Engineer: The starting design is an antibody Fv against an IPExxxVDY family protein from Chlamydiota, possibly a single domain of it.

Target: MDTIYTIVLFGEAERGEFRTAYLCQGLEDLDKYLGNPPYQSKGLYCAVQALLFKRRLIYFRVSEEGFSINDYLIGLKMLEQQTFIPNLDAIYMPGIGNQEVLDAVQPICKFYHSILLTNEADFYDYLYYK

Starting design: VH: EVQLVQSGAEVKKPGASVKVSCKASGYTFTKYDIHWVRQAPGQGLEWIGYIILKIDDPTYARKFQGRVTMTADTSTSTVYMELSSLRSEDTAVYYCARQLSPRSPAIAYWGQGTLVTVSS VL: DVQVTQSPSSLSASVGDRVTITCRSSQSLEEMILGASLSWYLHKPGKAPQLLIYEISNRASGVPDRFSGSGSGTDFTLTISSLQPEDFATYYCQQTFNGRSTFGQGTKVEIK

The two are predicted to dock like this:
Amino acid sequence: MDTIYTIVLFGEAERGEFRTAYLCQGLEDLDKYLGNPPYQSKGLYCAVQALLFKRRLIYFRVSEEGFSINDYLIGLKMLEQQTFIPNLDAIYMPGIGNQEVLDAVQPICKFYHSILLTNEADFYDYLYYK
Amino acid sequence: EVQLVQSGAEVKKPGASVKVSCKASGYTFTKYDIHWVRQAPGQGLEWIGYIILKIDDPTYARKFQGRVTMTADTSTSTVYMELSSLRSEDTAVYYCARQLSPRSPAIAYWGQGTLVTVSS
Amino acid sequence: DVQVTQSPSSLSASVGDRVTITCRSSQSLEEMILGASLSWYLHKPGKAPQLLIYEISNRASGVPDRFSGSGSGTDFTLTISSLQPEDFATYYCQQTFNGRSTFGQGTKVEIK
Repeated sequence: MDTIYTIVLFGEAERGEFRTAYLCQGLEDLDKYLGNPPYQSKGLYCAVQALLFKRRLIYFRVSEEGFSINDYLIGLKMLEQQTFIPNLDAIYMPGIGNQEVLDAVQPICKFYHSILLTNEADFYDYLYYK
Repeated sequence: EVQLVQSGAEVKKPGASVKVSCKASGYTFTKYDIHWVRQAPGQGLEWIGYIILKIDDPTYARKFQGRVTMTADTSTSTVYMELSSLRSEDTAVYYCARQLSPRSPAIAYWGQGTLVTVSS
Repeated sequence: DVQVTQSPSSLSASVGDRVTITCRSSQSLEEMILGASLSWYLHKPGKAPQLLIYEISNRASGVPDRFSGSGSGTDFTLTISSLQPEDFATYYCQQTFNGRSTFGQGTKVEIK
């Protein structure tokens, strides 16, 4: 009996709309909604791995990983307002170090009992450990 | 007591712009989002957009993208909506409104409305 | 943008009648993962709209318990269990998806 683990990932994309969440249940959804990974971005590469590890993935498109602060704050606001996801196991924001974003995500992680991941090494450790 | 008091009625010619103000009182101004909604004569309610005052970041309905600008002045607790390139079909009552709570997109507190008439 | 259609567009009813208004979305709320919401409003001429129901089924403060909301997926209803004289108005649903909102076209409830 497999438990479905849910990850919210904030990342860049080639296609889709900024500040928009996409539910991805397989690799075909990434191609359909988001396209190829932009140069020097990590989000979609990590998204592929999350889906290969059979995670339910919610991909939120930001304009610049780690730096488009308002995109993150808006995505976190939307996450606070949603009522459809019963479980959230991890929030992955590659490259984020901004204190306002870190403060905003803290209560969300407490509510869902989820782990915050901000770098690739911790993200892969999470995938392998769970 | 939450109050939103809007500027008075305006008459404009096609092609002009209008800027409607909405002064808030009775709560912490920047904690809550402000929406703008209009109703043309004989028509239903139409959502124009909203502004997240905490981060000074607006989002507009796609129909209005490129013609509408929402701004705020925190020193006077006032939100503004400016609509440009006016047409006769923009004749409507325009409402500002505050969300129910910071965690809810529902709109609970409405201004009195501002009639904007666009006529040649 | 998500399209929202109400039915009926208008109806005539008597005091005491049970009234049901339907709101249908072009996309399922299950597919609208973040920022999704559905609310119901009452609007009378010359007055600002009034919030009745938020988050599908929660009554706003001061709203009588004859008003109830329900639904899931693409189909949502507002029910007035026993129509009162003050309930003759136009009713709107509002759906939010990815931070953007859409109102239904409205349902006018008129006295018979």

How does it sit?

Analyst: All structures and outcomes here come from computational predictions of the interface, not from measurements. H: and L: mark the binder's heavy and light chains, target residues have no prefix, and numbering is sequential along each chain.

CDR-H2 lies against a target helix, with H:Ile52 and H:Ile55 covering Asn70, Leu73, Ile74 and Lys77 between them. Salt bridges join H:Asp33 to Lys77, H:Asp57 to Arg19, H:Arg62 to Glu17 and H:Arg103 to Glu80. CDR-L1 places L:Leu34 in a largely hydrophobic patch between the helix and the target's strands, while L:Asn98 in CDR-L3 hydrogen-bonds to the backbone of Ala21.

Engineer: In CDR-L1, L:Leu29 rests on target Phe84. What does L:p.Leu29Ile do?

Analyst: The modelled interaction gets weaker, so leucine stays. Isoleucine finds no steady contact and the pose shifts. L:Met32 now meets Tyr22, Leu23 and Tyr33, but the heavy chain loses contacts, including the Glu17 salt bridge. Branching next to the backbone may reshape the loop.

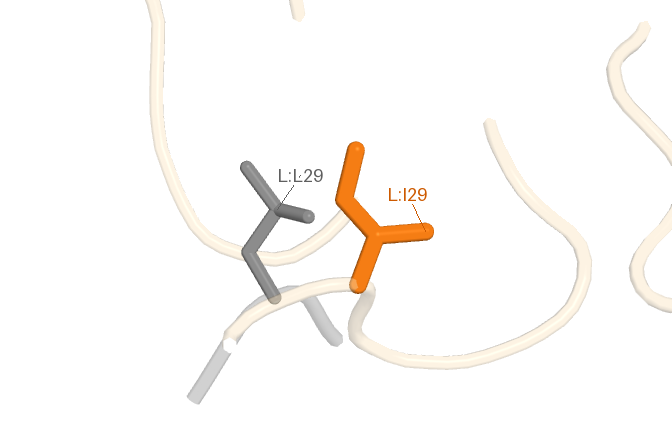
L:p.Leu29Ile with the old binder laid onto the new pose, old side chain gray and new orange; target residues, blue in close-ups, are too distant to appear. The close-ups each come from a single predicted structure, whose polar contacts are dashed; only those that persist from model to model count as bonds in the text.

Engineer: L:Ile33, in the same loop, touches target Leu23, Ile58 and Ile85. How about L:p.Ile33Gly?

Analyst: This mutant is expected to be a stronger binder and becomes the best design so far. Glycine only grazes Ala21. Elsewhere, L:Glu55 reaches Thr83 and L:Asn98 settles against Ala21, while H:Ile52 loses Ile74. Less bulk or more backbone freedom may let the loop sit better.

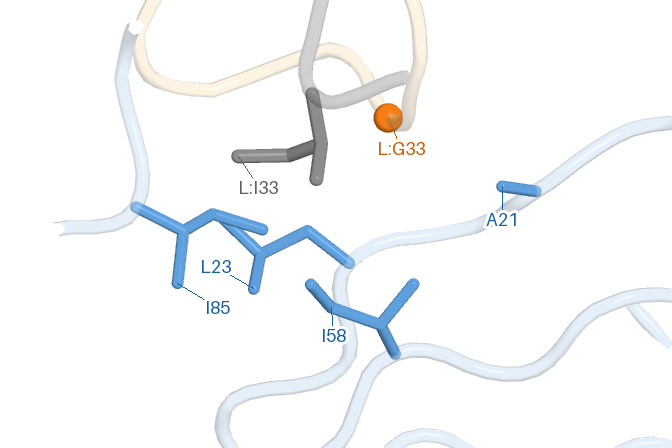
L:p.Ile33Gly with target Ala21, Leu23, Ile58 and Ile85.

Engineer: H:p.Ser104Asn changes a CDR-H3 serine that brushes target Gln81. What follows?

Analyst: Predicted affinity is about the same, and serine stays. Asparagine has no steady partner. The H:Pro102 backbone hydrogen bond to Lys77, the Glu80 salt bridge and the L:Glu55 contact with Thr83 all disappear, suggesting that they contribute little.

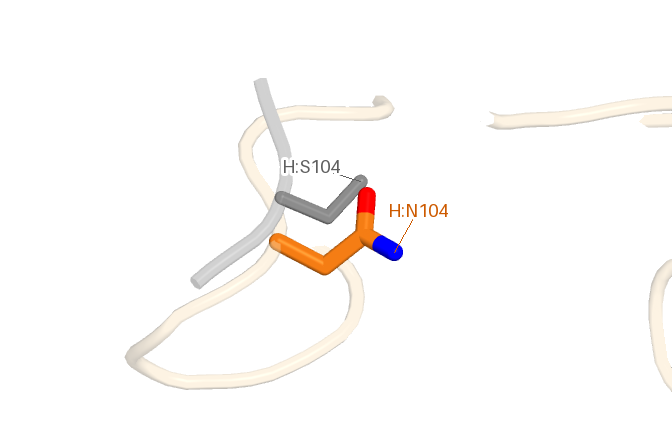
H:p.Ser104Asn, with no target residue near enough to draw.

Engineer: L:Phe97 in CDR-L3 makes no lasting target contact. And L:p.Phe97Asn?

Analyst: It is favored by the calculation and joins L:Gly33 in the best design so far. Asparagine makes no lasting contact either, so the contacts do not explain the gain.

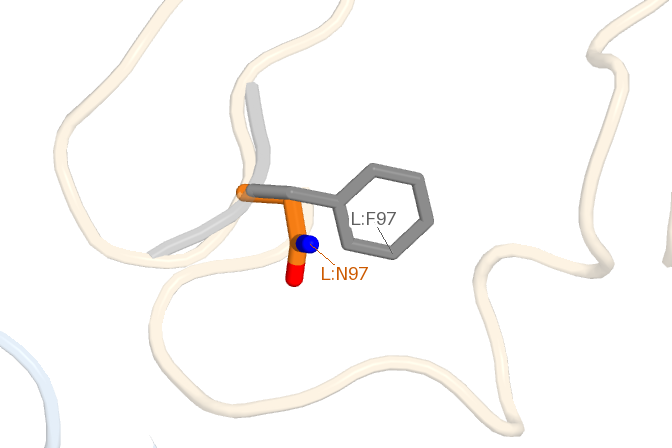
L:p.Phe97Asn, with no target residue in drawing range.

Engineer: L:Gly33 now lightly touches target Ala21 and Gln82. What happens with L:p.Gly33Asp?

Analyst: The mutation is expected to reduce affinity, so glycine remains. Aspartate lies against Ala21 and Tyr22 and hydrogen-bonds to the Leu23 backbone, while its own backbone bonds to Gln82. Since glycine outranks both isoleucine and aspartate, flexibility or small size probably matters more here than added contacts.

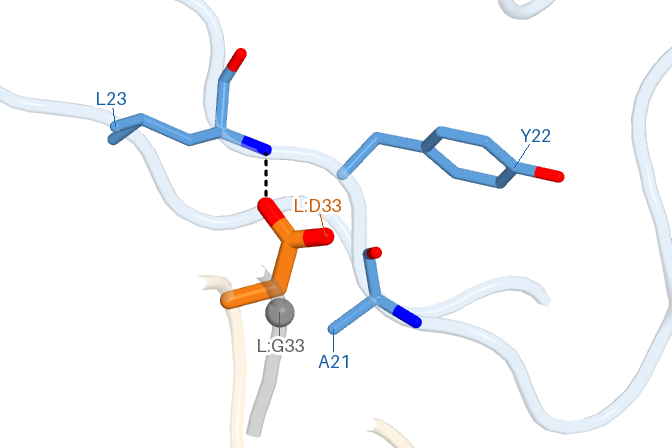
L:p.Gly33Asp with target Ala21, Tyr22 and Leu23.

Engineer: H:Ile55 in CDR-H2 covers target Asn70, Leu73 and Ile74. How does H:p.Ile55Thr fare?

Analyst: It is disfavored by the calculation and dropped. Threonine only skims Asn70, although the L:Glu30 backbone gains a hydrogen bond to Arg56. The smaller, polar side chain likely leaves the helix's hydrophobic face poorly covered.

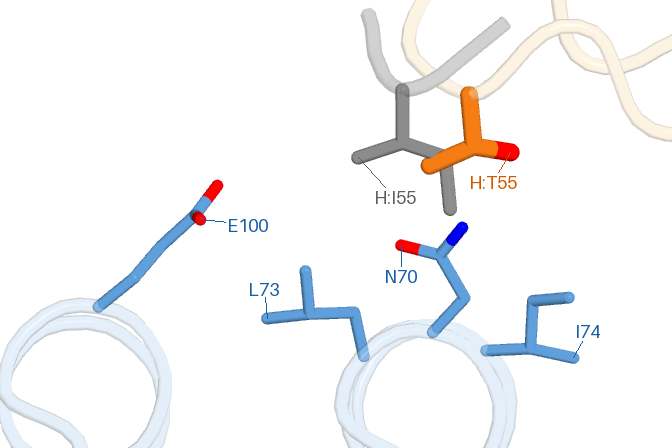
H:p.Ile55Thr with target Asn70, Leu73, Ile74 and Glu100.

Engineer: The backbone of L:Gly35 in CDR-L1 hydrogen-bonds to target Gln82. What about L:p.Gly35Leu?

Analyst: This mutant is expected to be a weaker binder, so glycine is kept. Leucine contacts Ala21 and Met78, while L:Leu34 loses Met78. The neighboring leucines may compete for the same surface.

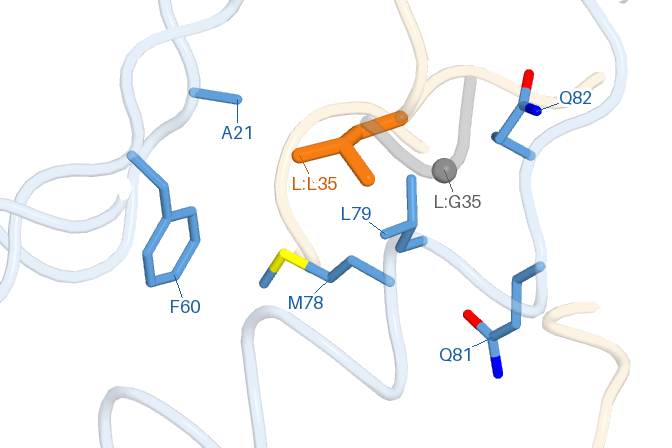
L:p.Gly35Leu with target Ala21, Phe60, Met78, Leu79, Gln81 and Gln82.

Engineer: L:Leu34 itself nestles among target Ala21, Ile58, Met78 and Leu79. What comes of L:p.Leu34Tyr?

Analyst: The modelled interaction gets weaker, and leucine stays. Tyrosine keeps those partners, adds Phe60, Gly75, Gln82 and Ile85, and hydrogen-bonds to the Gly75 backbone. Its ring may crowd the site, or burying its hydroxyl may cost more than the bond returns.

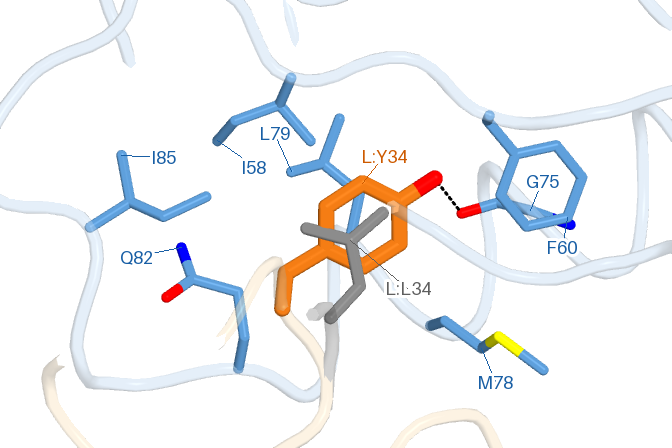
L:p.Leu34Tyr with target Ile58, Phe60, Gly75, Met78, Leu79, Gln82 and Ile85.

Engineer: In the best design so far, H:Arg103 of CDR-H3 only grazes target Glu80 and Gln81. What does H:p.Arg103Thr do?

Analyst: The calculation has no clear preference, so arginine remains. Threonine grazes the same pair, and probably neither side chain contributes much.

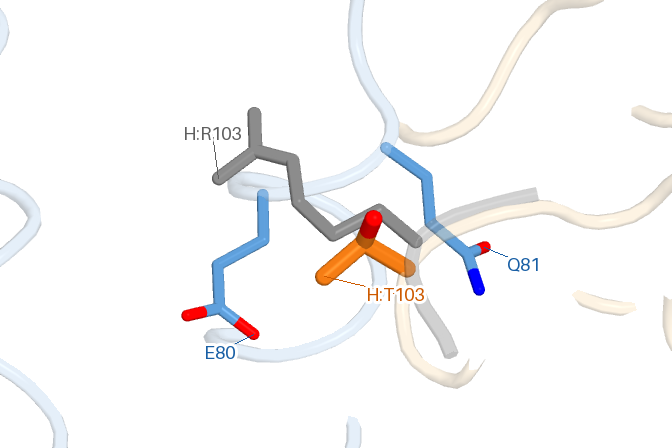
H:p.Arg103Thr with target Glu80 and Gln81.

Engineer: H:Ile52 in CDR-H2 now leans on target Lys77 alone. And H:p.Ile52Phe?

Analyst: That mutation is expected to enhance affinity and is carried into the best design so far. Phenylalanine spans Ile74 and Lys77, and H:Tyr50 also meets Lys77, though the H:Pro102 backbone bond to that lysine is lost. The broad ring plausibly covers Ile74 and the lysine's hydrocarbon stem more fully.

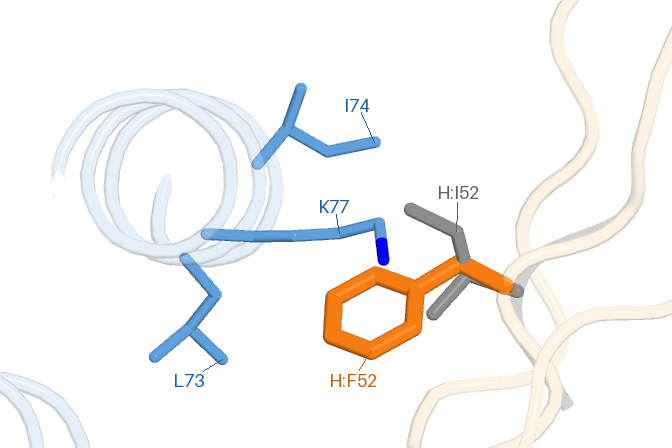
H:p.Ile52Phe with target Leu73, Ile74 and Lys77.

Engineer: L:Ala36 in CDR-L1 is in faint contact with target Gln82, Thr83 and Phe84. How does L:p.Ala36Ser compare?

Analyst: The modelled interaction is essentially unchanged, and alanine is retained. The serine backbone hydrogen-bonds to Gln82, and H:Phe52 reaches Leu73. Either small residue seems to fit.

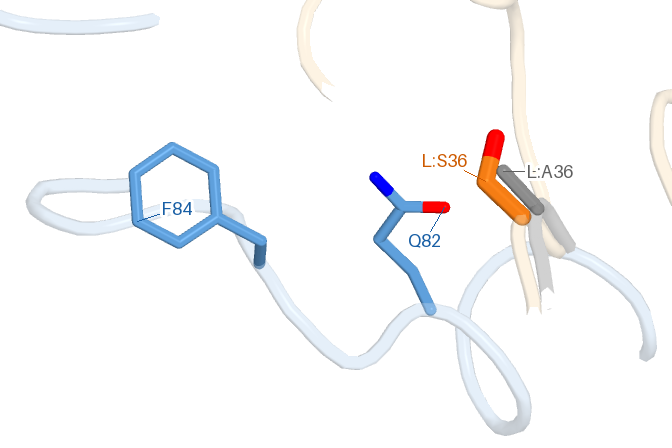
L:p.Ala36Ser with target Gln82 and Phe84.

Engineer: H:Arg103 now lies against target Glu80 and forms a salt bridge with it. What about H:p.Arg103Lys?

Analyst: Expected affinity hardly moves, so arginine stays. Lysine keeps the charge but only brushes Glu80 and Gln81. The bridge may be worth little because water competes for both charges.

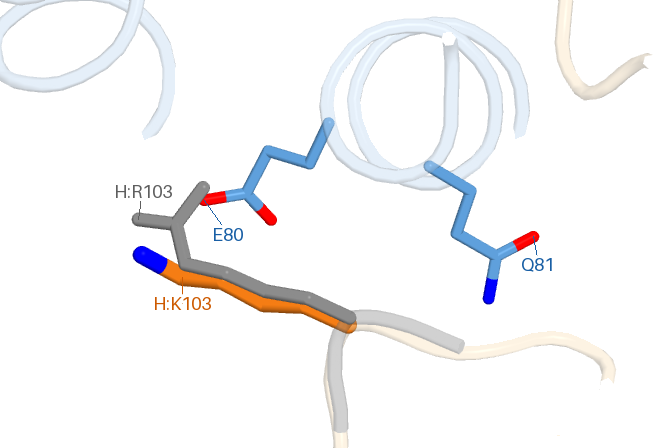
H:p.Arg103Lys with target Glu80 and Gln81.

Engineer: L:Gly99 in CDR-L3 just reaches target Met78. What is the effect of L:p.Gly99Ile?

Analyst: The calculation disfavors it, leaving glycine in place. Isoleucine and L:Asn98 both press on Met78, but the hydrogen bond between the backbones of L:Gly35 and Met78 is lost. Added bulk may nudge CDR-L1 off its seat.

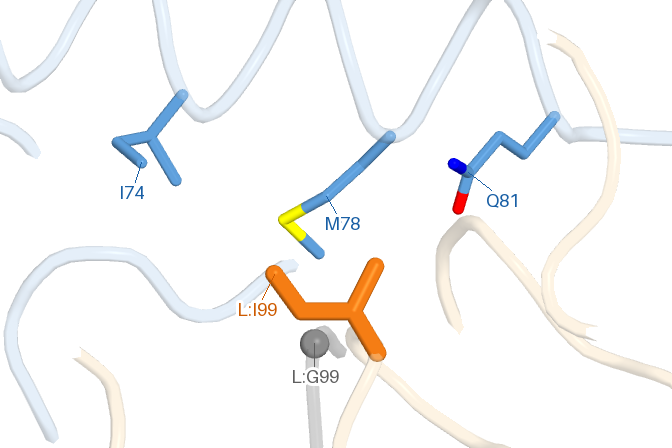
L:p.Gly99Ile with target Ile74, Met78 and Gln81.

Engineer: H:Pro102 in CDR-H3 skims target Lys77 and Gln81. And H:p.Pro102Lys?

Analyst: This mutant is expected to bind about equally well and is not adopted. Lysine makes only glancing contact with Glu80 and Gln81, so its charge apparently finds no firm partner.

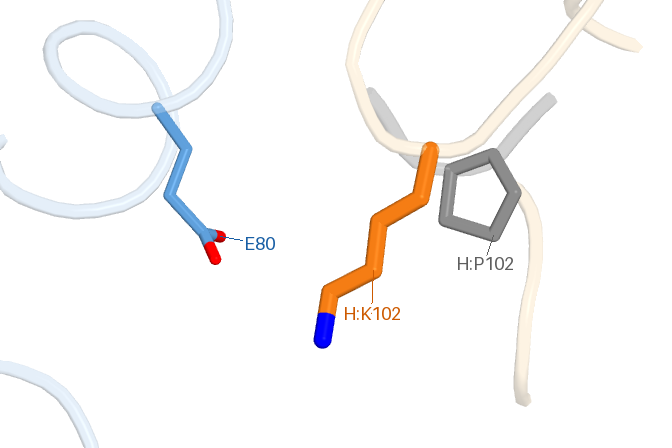
H:p.Pro102Lys with target Glu80.

Engineer: L:Asn98 sits on target Thr20 and Ala21, hydrogen-bonding to the latter's backbone. How does L:p.Asn98His do?

Analyst: It is expected to reduce affinity, so asparagine is kept. Histidine preserves those interactions and adds Met78, but H:Asp57 loses its hydrogen bond to Asn70. The larger ring may disturb how the two chains sit on the target.

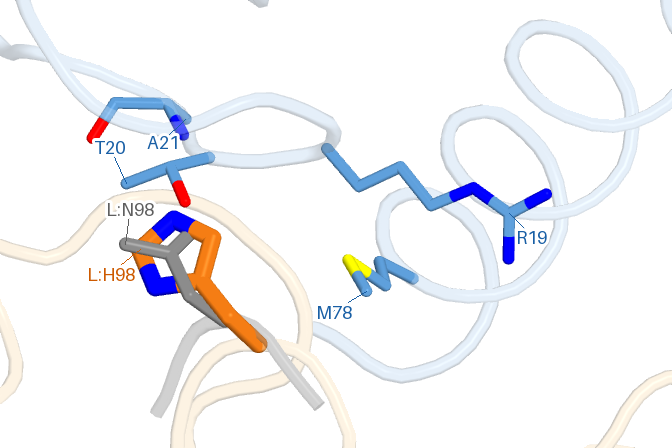
L:p.Asn98His with target Arg19, Thr20, Ala21 and Met78.

Engineer: With H:Phe52 present and H:Arg103 bridging to target Glu80, what does H:p.Arg103Thr give?

Analyst: Modelled binding is about level, and arginine remains. Threonine rests against Glu80 without a salt bridge, again suggesting that the charge is dispensable.

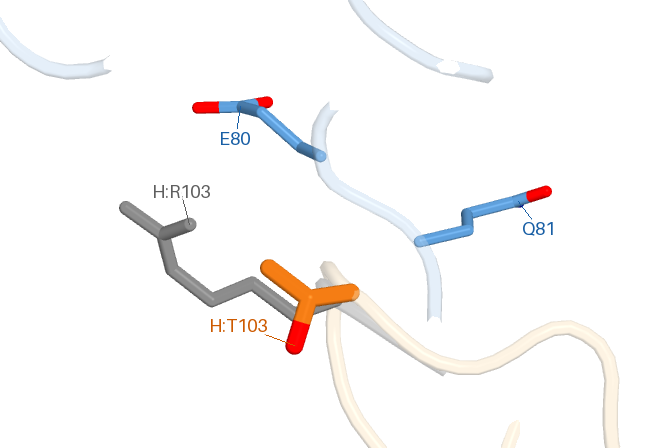
H:p.Arg103Thr beside target Glu80 and Gln81.

Engineer: L:Leu29 still touches target Phe84. What happens with L:p.Leu29Phe?

Analyst: Predicted affinity is much the same, so leucine stays. Phenylalanine holds no steady target contact. Both replacements here give up Phe84, so the isoleucine penalty more likely reflects its shifted pose than that lost contact.

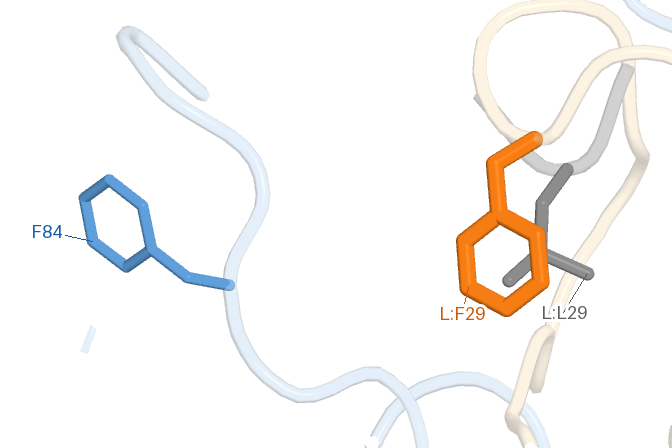
L:p.Leu29Phe with target Phe84.

Engineer: Which design ranks best overall?

Analyst: The one combining L:p.Ile33Gly, L:p.Phe97Asn and H:p.Ile52Phe. It is expected to be a far stronger binder than the start, and its interface is predicted with confidence.

Its sequence: VH: EVQLVQSGAEVKKPGASVKVSCKASGYTFTKYDIHWVRQAPGQGLEWIGYIFLKIDDPTYARKFQGRVTMTADTSTSTVYMELSSLRSEDTAVYYCARQLSPRSPAIAYWGQGTLVTVSS VL: DVQVTQSPSSLSASVGDRVTITCRSSQSLEEMGLGASLSWYLHKPGKAPQLLIYEISNRASGVPDRFSGSGSGTDFTLTISSLQPEDFATYYCQQTNNGRSTFGQGTKVEIK

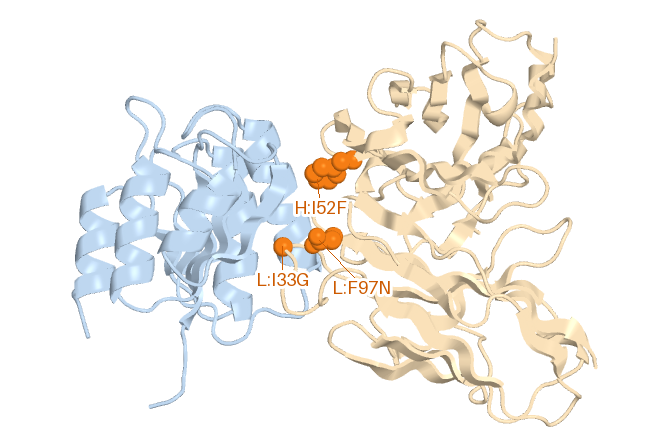
The whole final complex, with the target pale blue, the binder pale orange and side chains that differ from the start as orange spheres.

Engineer: What does this target want from a binder?

Analyst: The predictions favor well-fitted hydrophobic side chains in two places: aromatic H:Phe52 and aliphatic H:Ile55 on the helix around Ile74, and L:Leu34 among Ala21, Ile58, Met78 and Leu79. They favor keeping L:Gly33, L:Gly35 and L:Gly99 free of side chains, with compact, polar L:Asn98 bonding to the Ala21 backbone. L:Asn97 is preferred to phenylalanine for reasons that remain unclear.

The salt bridges from H:Asp33, H:Asp57 and H:Arg62 are present in the final model, though no mutant replaces those residues. H:Pro102, H:Arg103, H:Ser104 and L:Ala36 tolerate the substitutions tried.

The calculations argue against shrinking H:Ile55 to polar threonine, replacing L:Leu29 with isoleucine, or adding bulk near target Ala21 and Met78, where larger side chains gain contacts yet weaken predicted binding.